Researcher: How does a nanobody grip a mostly helical surface where greasy side chains lie among acids and amides? The target is the flavin prenyltransferase UbiX.

Target sequence: MTALNKNRLIIGISGASGIIYGLTLLQILKNLGDTKRPELHLVMSRSAEITLAYETKMKIKEVHQLADVVHANKDISASIASGSFKTDGMIIAPCSMKTLAEIASGVTNNLISRAADVTLKERRRLVCLTRETPLHTGHIKNMLALSEMGGIVAPPVPAFYAQPETIDDIVEHTAGRILDLFDIEVGLVKRWKDS

Starting nanobody, numbered sequentially along the chain: QVQLVESGGGLAQAGGSLRLSCAASGRLSVNYNMAWFRQPPGKEREFVAAGLGIVGKTYYADSVKGRFTISRDNAKNTVYLQMNSLKPEDTAVYYCAAGKFGVIESPEDADYWGQGTQVTVSS

Computed backbone of the complex, before any changes:
């Protein structure tokens, strides 16, 4: 293996409904060829671990095996908490309103919010799959604040124009759209649907 | 609506090899994992091998470690079980299983099952 792709990508999973979005991103990224595959850094909140158990039968140890490096959310001294640790950016999927608020206000007392803050200050791409409905003004103000700081607010809204036939089609299309923001080719959804 | 179709079973001599295939008809999302189970004569269905993800970690029953290898061809949506150094106690009906999320290590983990293919290993 060459070191042609030394890029790193951070996947944060916080405690909102839709753990499947984070899991699907991990699976797609793990399945990329070696020349495209980033080094995957995973951090999950405790509430995300609880949501994992409610929404799936996947064990936390199995989720960890989809990543190259797993960080504890309480470990604010981790590599991804430092700007000198270079990455291509971060995806938070799903992103809870709590995590959104922490990032928007600069509260960085856990690793997910700290890594997001570092990503923003280093002008790296931060994409947050914000999941909450309906929204009140505070949620919207935090989304605006994130956008003004250079973060990408990307609620996981179904793309019915893609004519999905299953829930998995919806989720995979959303994941593909998110990876496009990192210039990671994801024609897989079309080819998978064509095969 | 996924159907799993096994093939490659048959008769083998002790010490020989067989390769089982399991093709999924229909579409499986990237979150489905696949596994092999077997049911020896007069016994309960037992775990043989499983994979997590397309190129993820593989898991094996102790009785087959080092002799069997699970692999997957994503373009054909097919999982394989390469069985080497076969023993008479490997005689069983072999079943392919698929399940969404998590490693399939017990029958309860599977959402879909194949019809099974007979493997018979003679002395």
């Amino acid at each position: 293996m060459t070191a042609l792709n030394k890029n790193r990508l951070i996947i944060g999973i916080s405690g909102a409904s839709g753990i499947i979005y984070g899991l699907t991103l991990l699976q797609i990224l793990k399945n990329l060829g070696d020349t495209k595959r980033p080094e995957l850094h995973l951090v999950m909140s405790r509430s995300a671990e609880i949501t994992l158990a409610y929404e799936t039968k996947m064990k936390i140890k199995e989720v960890h095996q989809l990543a190259d490096v797993v960080h504890a959310n309480k470990d604010i001294s981790a590599s991804i908490a430092s700007g000198s640790f270079k990455t291509d950016g971060m995806i938070i999927a799903p992103c809870s309103m709590k995590t959104l608020a922490e990032i928007a206000s600069g509260v960085t007392n856990n690793l997910i919010s700290r890594a997001a803050d570092v990503t923003l200050k280093e002008r790296r791409r931060l994409v947050c799959l914000t999941r909450e409905t309906p929204l009140h003004t505070g949620h919207i103000k935090n989304m605006l604040a994130l956008s003004e700081m250079g973060g990408i607010v990307a609620p996981p809204v179904p793309a019915f124009y893609a004519q999905p036939e299953t829930i998995d089609d919806i989720v995979e299309h959303t994941a593909g759209r998110i990876l496009d923001l990192f210039d990671i080719e994801v024609g897989l959804v079309k080819r998978w649907k064509d095969s | 609506q996924v159907q799993l179709v096994e093939s490659g079973g048959g008769l083998a001599q002790a010490g020989g090899s067989l390769r089982l295939s399991c093709a999924a008809s229909g579409r499986l999302s990237v979150n489905y994992n696949m596994a092999w189970f077997r049911q020896p004569p007069g016994k309960e269905r037992e775990f043989v091998a499983a994979g997590l993800g397309i190129v993820g970690k593989t898991y094996y029953a102790d009785s087959v470690k080092g002799r069997f290898t699970i692999s997957r061809d994503n373009a054909k949506n097919t999982v394989y079980l390469q069985m080497n150094s076969l023993k008479p106690e490997d005689t069983a009906v072999y079943y392919c299983a698929a399940g969404k999320f998590g490693v399939i290590e017990s029958p309860e983990d599977a959402d879909y099952w194949g019809q099974g293919t007979q493997v018979t290993v003679s002395s």

Modeller: It has to cover the greasy parts while giving the polar groups partners. Every structure and outcome here is computed, with no experimental confirmation. We compare each variant with the parent, the best design so far.

Researcher: True or false: K100S with I104V would favor binding.

Modeller: False; predicted binding is far worse. Lys100 in the binder's CDR3 forms a salt bridge with target Asp168, while Ile104 has no steady contact. The variant has no reliable pose, perhaps because serine is short and uncharged.

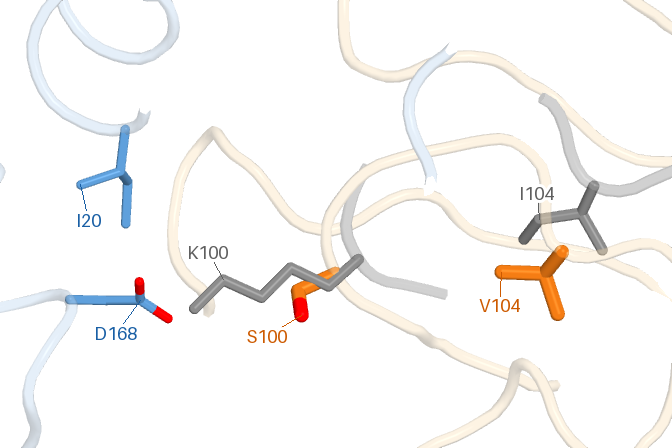
K100S and I104V with target Ile20 and Asp168; old side chains are gray, new ones orange and target residues blue. In every panel, a dashed line is a polar contact in that particular model; a bond that most other predictions lack is treated as absent in the text.

Researcher: Would R27S, L28Y and G102R compromise the hold?

Modeller: Yes, severely, in the prediction. Arg27 in CDR1 pairs with target Asp169 and Glu172, whereas the binder's Leu28 and Gly102 touch little. No dependable pose remains, and the lost charge is one plausible cause.

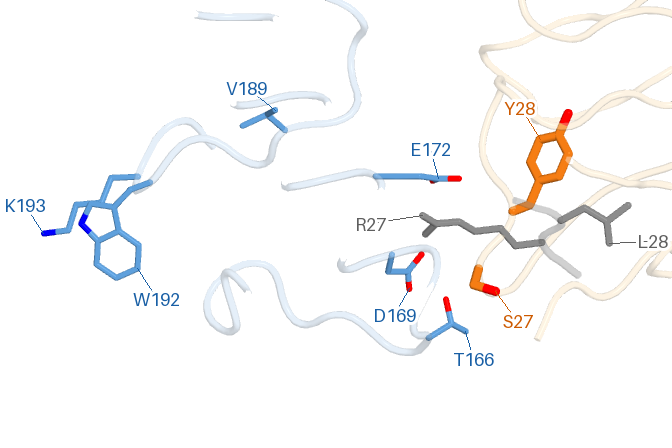
R27S and L28Y with target Asp169, Glu172 and Trp192.

Researcher: True or false: V55I, K57T and V103A together would outperform the parent.

Modeller: False; they are predicted to roughly tie. In CDR2, Ile55 now rests against target Gln65 and Leu66, and Thr57 hydrogen-bonds to Gln65 where lysine only packed. In CDR3, Ala103 loses valine's packing and backbone hydrogen bond with target Glu62. Gains and losses may cancel.

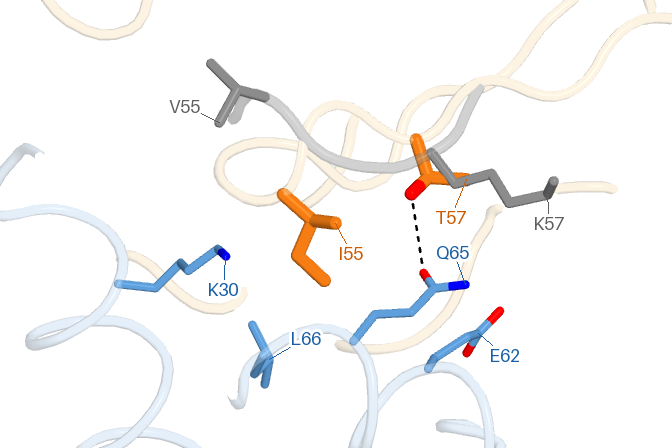
V55I and K57T with target Glu62, Gln65 and Leu66, the old binder laid onto the new pose.

Researcher: Your verdict on K57L, K100Y and V103H?

Modeller: A predicted hindrance. The original side chains meet target Gln65, Asp168 and Glu62, respectively. Tyrosine cannot form a salt bridge, but with the pose uncertain, blame is hard to assign.

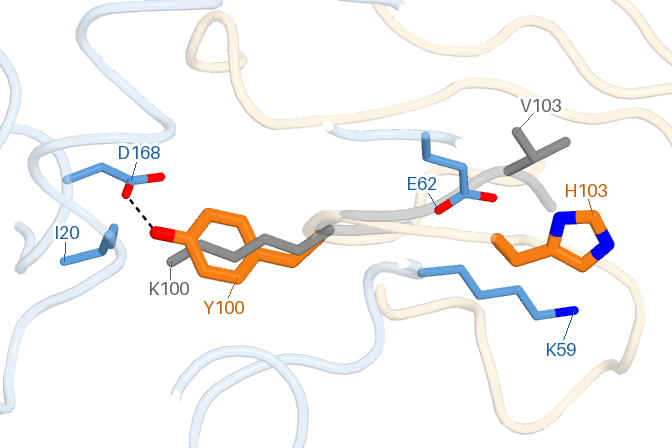
V103H and K100Y with target Glu62 and Asp168.

Researcher: Would I54N, V103A and I104V favor binding?

Modeller: No, predicted binding is about unchanged. Ile54 in CDR2 leans on target Asn31; asparagine keeps that contact, reaches target Lys30 and hydrogen-bonds to target Gln27. An amide seems suited to this polar patch, though Ala103 again nearly lets go of target Glu62. Val104 makes no steady contact.

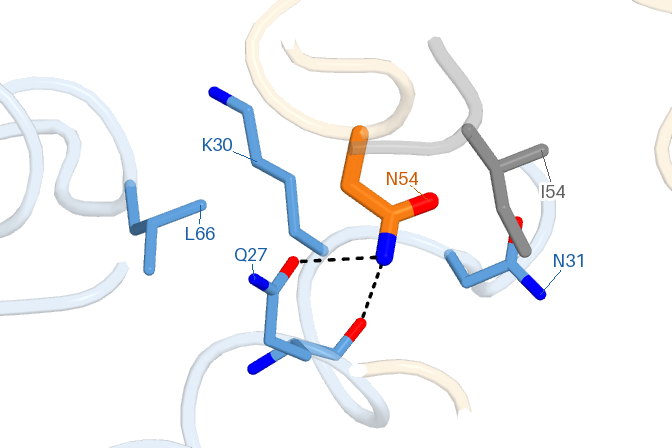
I54N with target Gln27, Lys30 and Asn31.

Researcher: Would R27L, L28I and F101L loosen the hold?

Modeller: Yes, the predicted loss is large. Phe101 in CDR3 lies against target Ile20, Leu23, Thr56 and Met58, a largely greasy patch between helix and loop. Leucine may fill it less well, but the binder also loses Arg27's salt bridges, and no clear pose separates the effects.

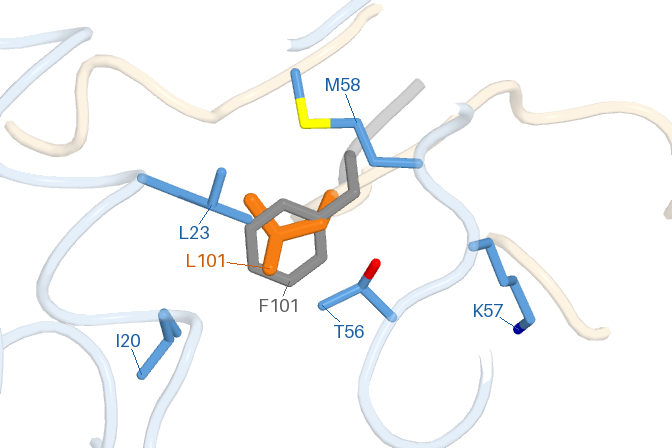
F101L with target Ile20, Leu23, Thr56 and Met58.

Researcher: Would R27K with V30K beat the parent?

Modeller: No, it is predicted to fall far behind. Val30 in CDR1 nestles against target Gln27, Ile28 and Glu172, its backbone hydrogen-bonding to Glu172. Lysine there might bury a charge, and at binder position 27 it lacks arginine's broad hydrogen-bonding head. The variant finds no convincing pose.

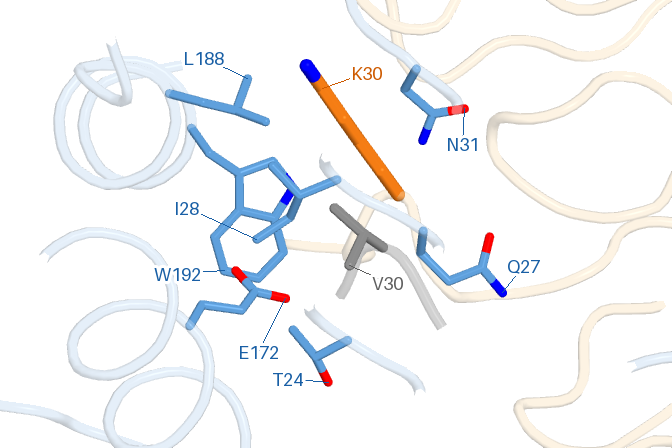
V30K with target Gln27, Ile28 and Glu172, the variant laid onto the earlier design's pose.

Researcher: V55I with K100S: help, hindrance or neither?

Modeller: A hindrance, as modelled. Ile55 again reaches target Gln65 and Leu66, but Ser100 gives up the bridge to target Asp168, and binder Val103 loses its backbone bond to target Glu62. Since V55I appeared in a tie, suspicion falls on K100S.

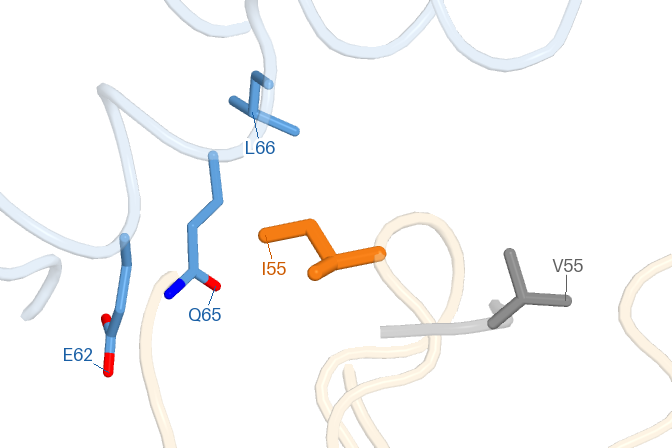
V55I with target Glu62, Gln65 and Leu66, the old binder laid onto the new pose.

Researcher: True or false: V30T with K57Y would favor binding.

Modeller: False; predicted binding drops steeply, with no trustworthy pose. Threonine keeps valine's shape but could put a hydroxyl against target Ile28, while tyrosine adds bulk where lysine met target Gln65. Either could be costly.

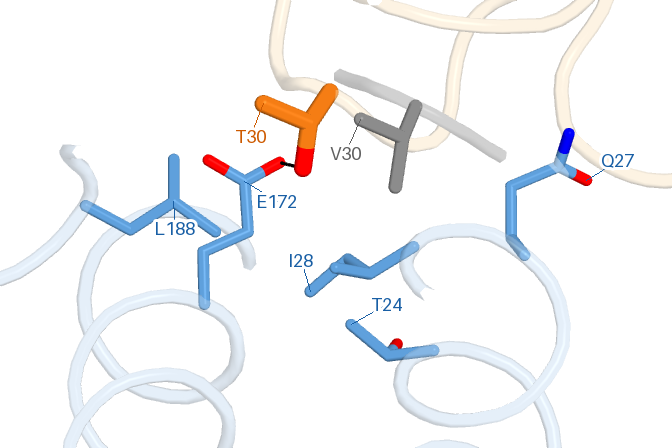
V30T with target Gln27, Ile28 and Glu172.

Researcher: Would L28F with D111S compromise the hold?

Modeller: Yes, greatly, by prediction. Neither Leu28 in CDR1 nor Asp111 in CDR3 steadily touches the target, so contacts don't explain why the pose becomes unreliable. They may support the binder's loops.

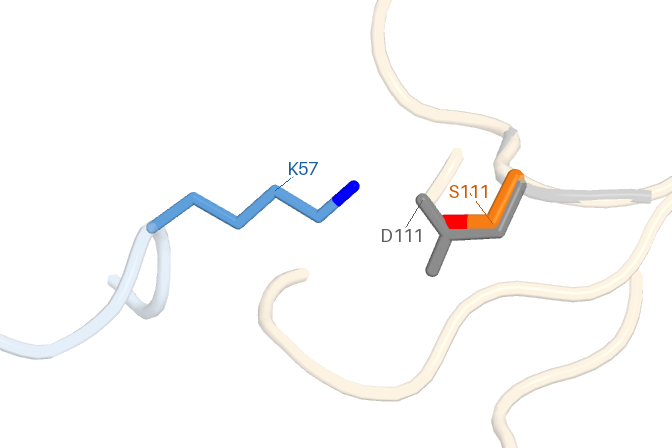
D111S with target Lys57, the variant laid onto the earlier design's pose.

Researcher: Would I54D, K100S and E105K outperform the parent?

Modeller: No, they are expected to underperform. Aspartate brings a charge where isoleucine met target Asn31, and binder Glu105 had no steady partner. The pose is unresolved, but losing the bridge to target Asp168 again is a plausible cause.

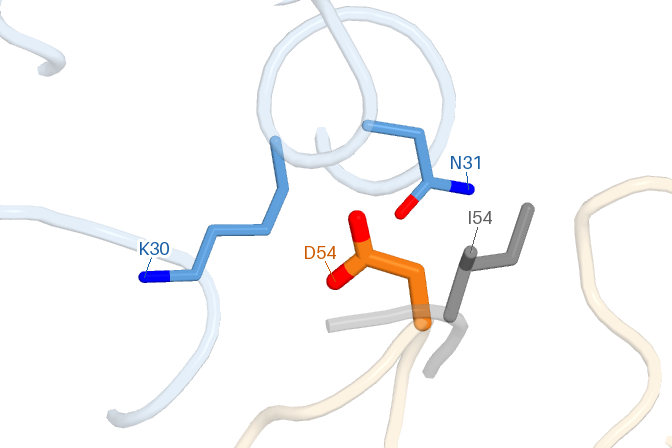
I54D with target Lys30 and Asn31.

Researcher: Your verdict on R27K with V30T?

Modeller: A large predicted hindrance, with no settled pose. Both mutations are conservative, yet both alter residues that hold target Glu172. This part of CDR1 seems to need precise chemistry, though neither mutation is tested alone.

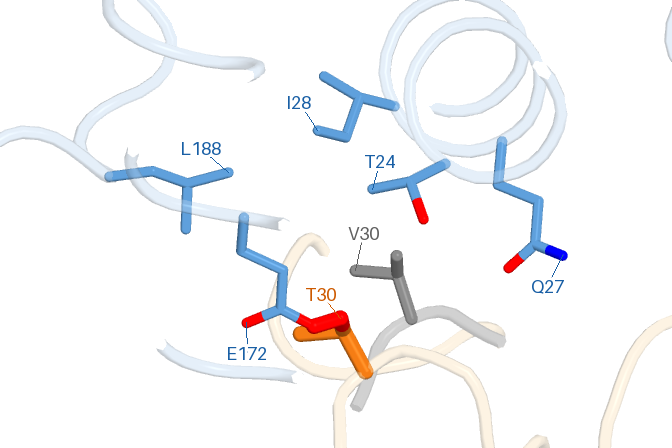
V30T with target Thr24, Gln27, Ile28 and Glu172.

Researcher: True or false: I54N, V55I and I104V would favor binding.

Modeller: True, in the prediction, and this becomes the parent. Asn54 adds a hydrogen bond to target Asn31, where isoleucine only packed, and binder Gly53 gains a backbone bond to target Gln27. Ile55 and Val104 have no steady contacts, and binder Lys57 eases off target Gln65. Better polar pairing may explain the gain, but the mutations share the credit.

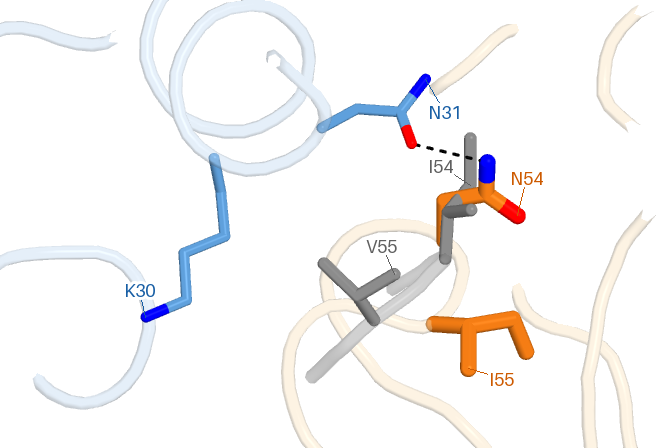
I54N and V55I with target Lys30 and Asn31.

Researcher: Would S29Y, N31R and K57A weaken the hold?

Modeller: Yes, predicted binding suffers badly. In CDR1, Ser29 sits against target Asp168 and Asn31 hydrogen-bonds to target Thr24, while binder Lys57 only grazes target Gln65. The larger CDR1 side chains may crowd the helices, but there is no firm pose to confirm it.

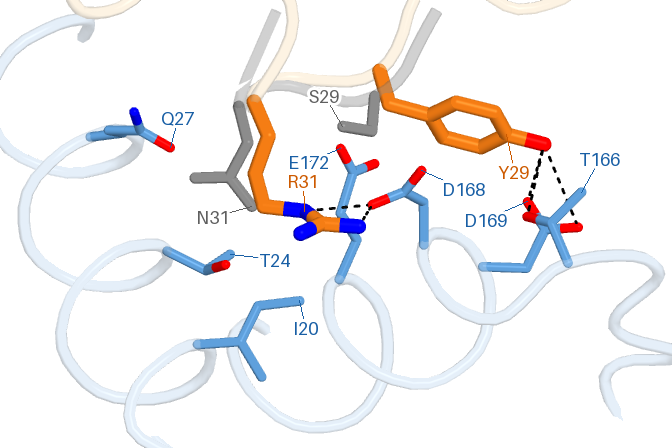
N31R and S29Y with target Thr24, Asp168 and Glu172.

Researcher: Would G53W, G56D and K57D outperform the parent?

Modeller: No, they are predicted to underperform. In CDR2, Trp53 trades glycine's backbone bond for packing on target Gln27 and Leu66, Asp56 pairs with target Lys30, and Asp57 hydrogen-bonds to target Gln65. However, binder Val30, Leu52 and Asn54 lose packing. Replacing the glycines may distort the loop's fit.

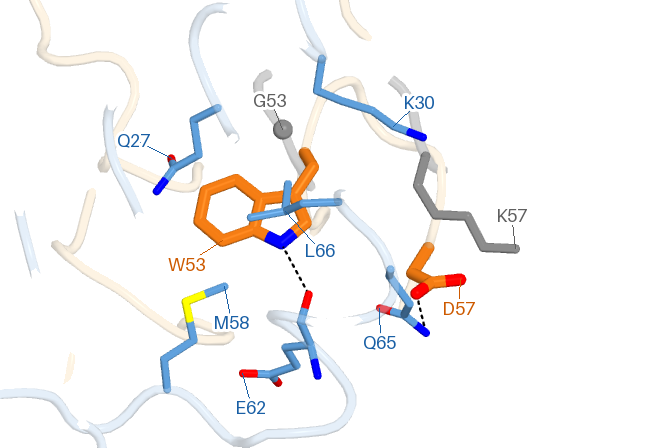
G53W and K57D with target Gln27, Gln65 and Leu66.

Researcher: S29G with K57T: help, hindrance or neither?

Modeller: A predicted help, and both are carried forward. Gly29 only brushes target Asp168, where serine packed, and Thr57, like lysine, just grazes target Gln65. Binder Val30 gains contact with target Thr24, while Gly53 loses its backbone bond. Glycine may let CDR1 settle closer, though the contacts explain little.

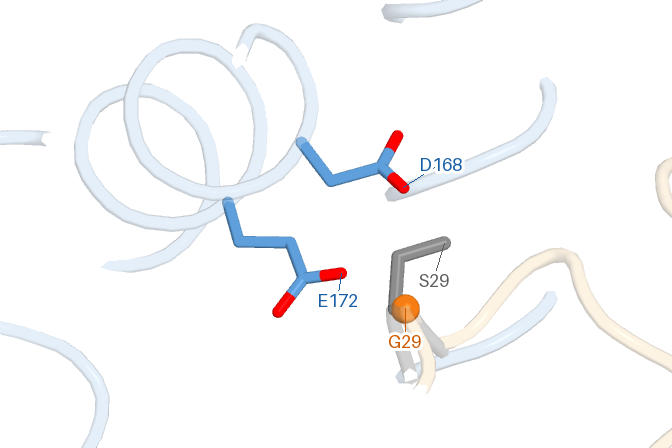
S29G with target Asp168 and Glu172.

Researcher: True or false: K100S with V103A would favor binding.

Modeller: False; predicted binding is worse. Ser100 loses the bridge to target Asp168, and Ala103 hardly reaches target Glu62. New contacts from binder Ile55 to target Glu62 and Gln65 apparently cannot compensate.

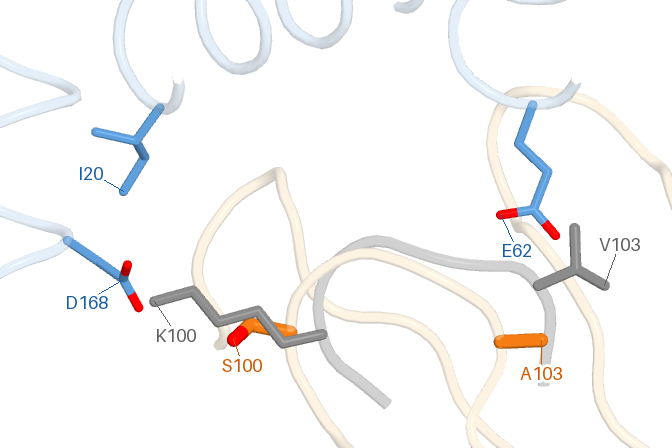
K100S and V103A with target Glu62 and Asp168.

Researcher: Which design is best overall?

Modeller: The one carrying S29G, I54N, V55I, K57T and I104V. Its predicted binding is far better than the start's, with moderate confidence in the interface.

Final sequence: QVQLVESGGGLAQAGGSLRLSCAASGRLGVNYNMAWFRQPPGKEREFVAAGLGNIGTTYYADSVKGRFTISRDNAKNTVYLQMNSLKPEDTAVYYCAAGKFGVVESPEDADYWGQGTQVTVSS

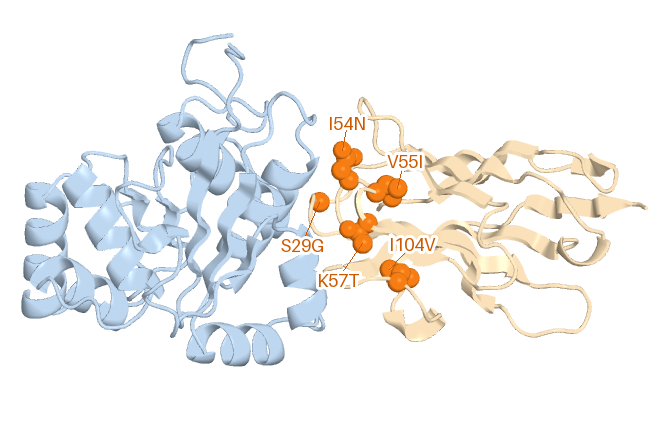
The final complex, target pale blue and binder pale orange, with mutated side chains as orange spheres.

Researcher: What does this target want from a binder?

Modeller: The predictions favor positive charges facing its acids: Arg27 at target Glu172 and Lys100 at target Asp168. They favor keeping nonpolar Val30 against target Ile28, aromatic Phe101 on the patch around target Ile20 and Met58, and Leu52 and Val103 by target Glu62. Amides suit the polar spots, with binder Asn31 at target Thr24 and Asn54 at target Asn31. The best design also has small side chains at binder positions 29 and 57.

Every variant replacing the binder's Arg27, Leu28, Val30 or Lys100 is predicted to bind worse, so avoid those changes, and be wary of added bulk at positions 29, 31 and 53. Because the mutations come in groups, each single-position preference remains an inference.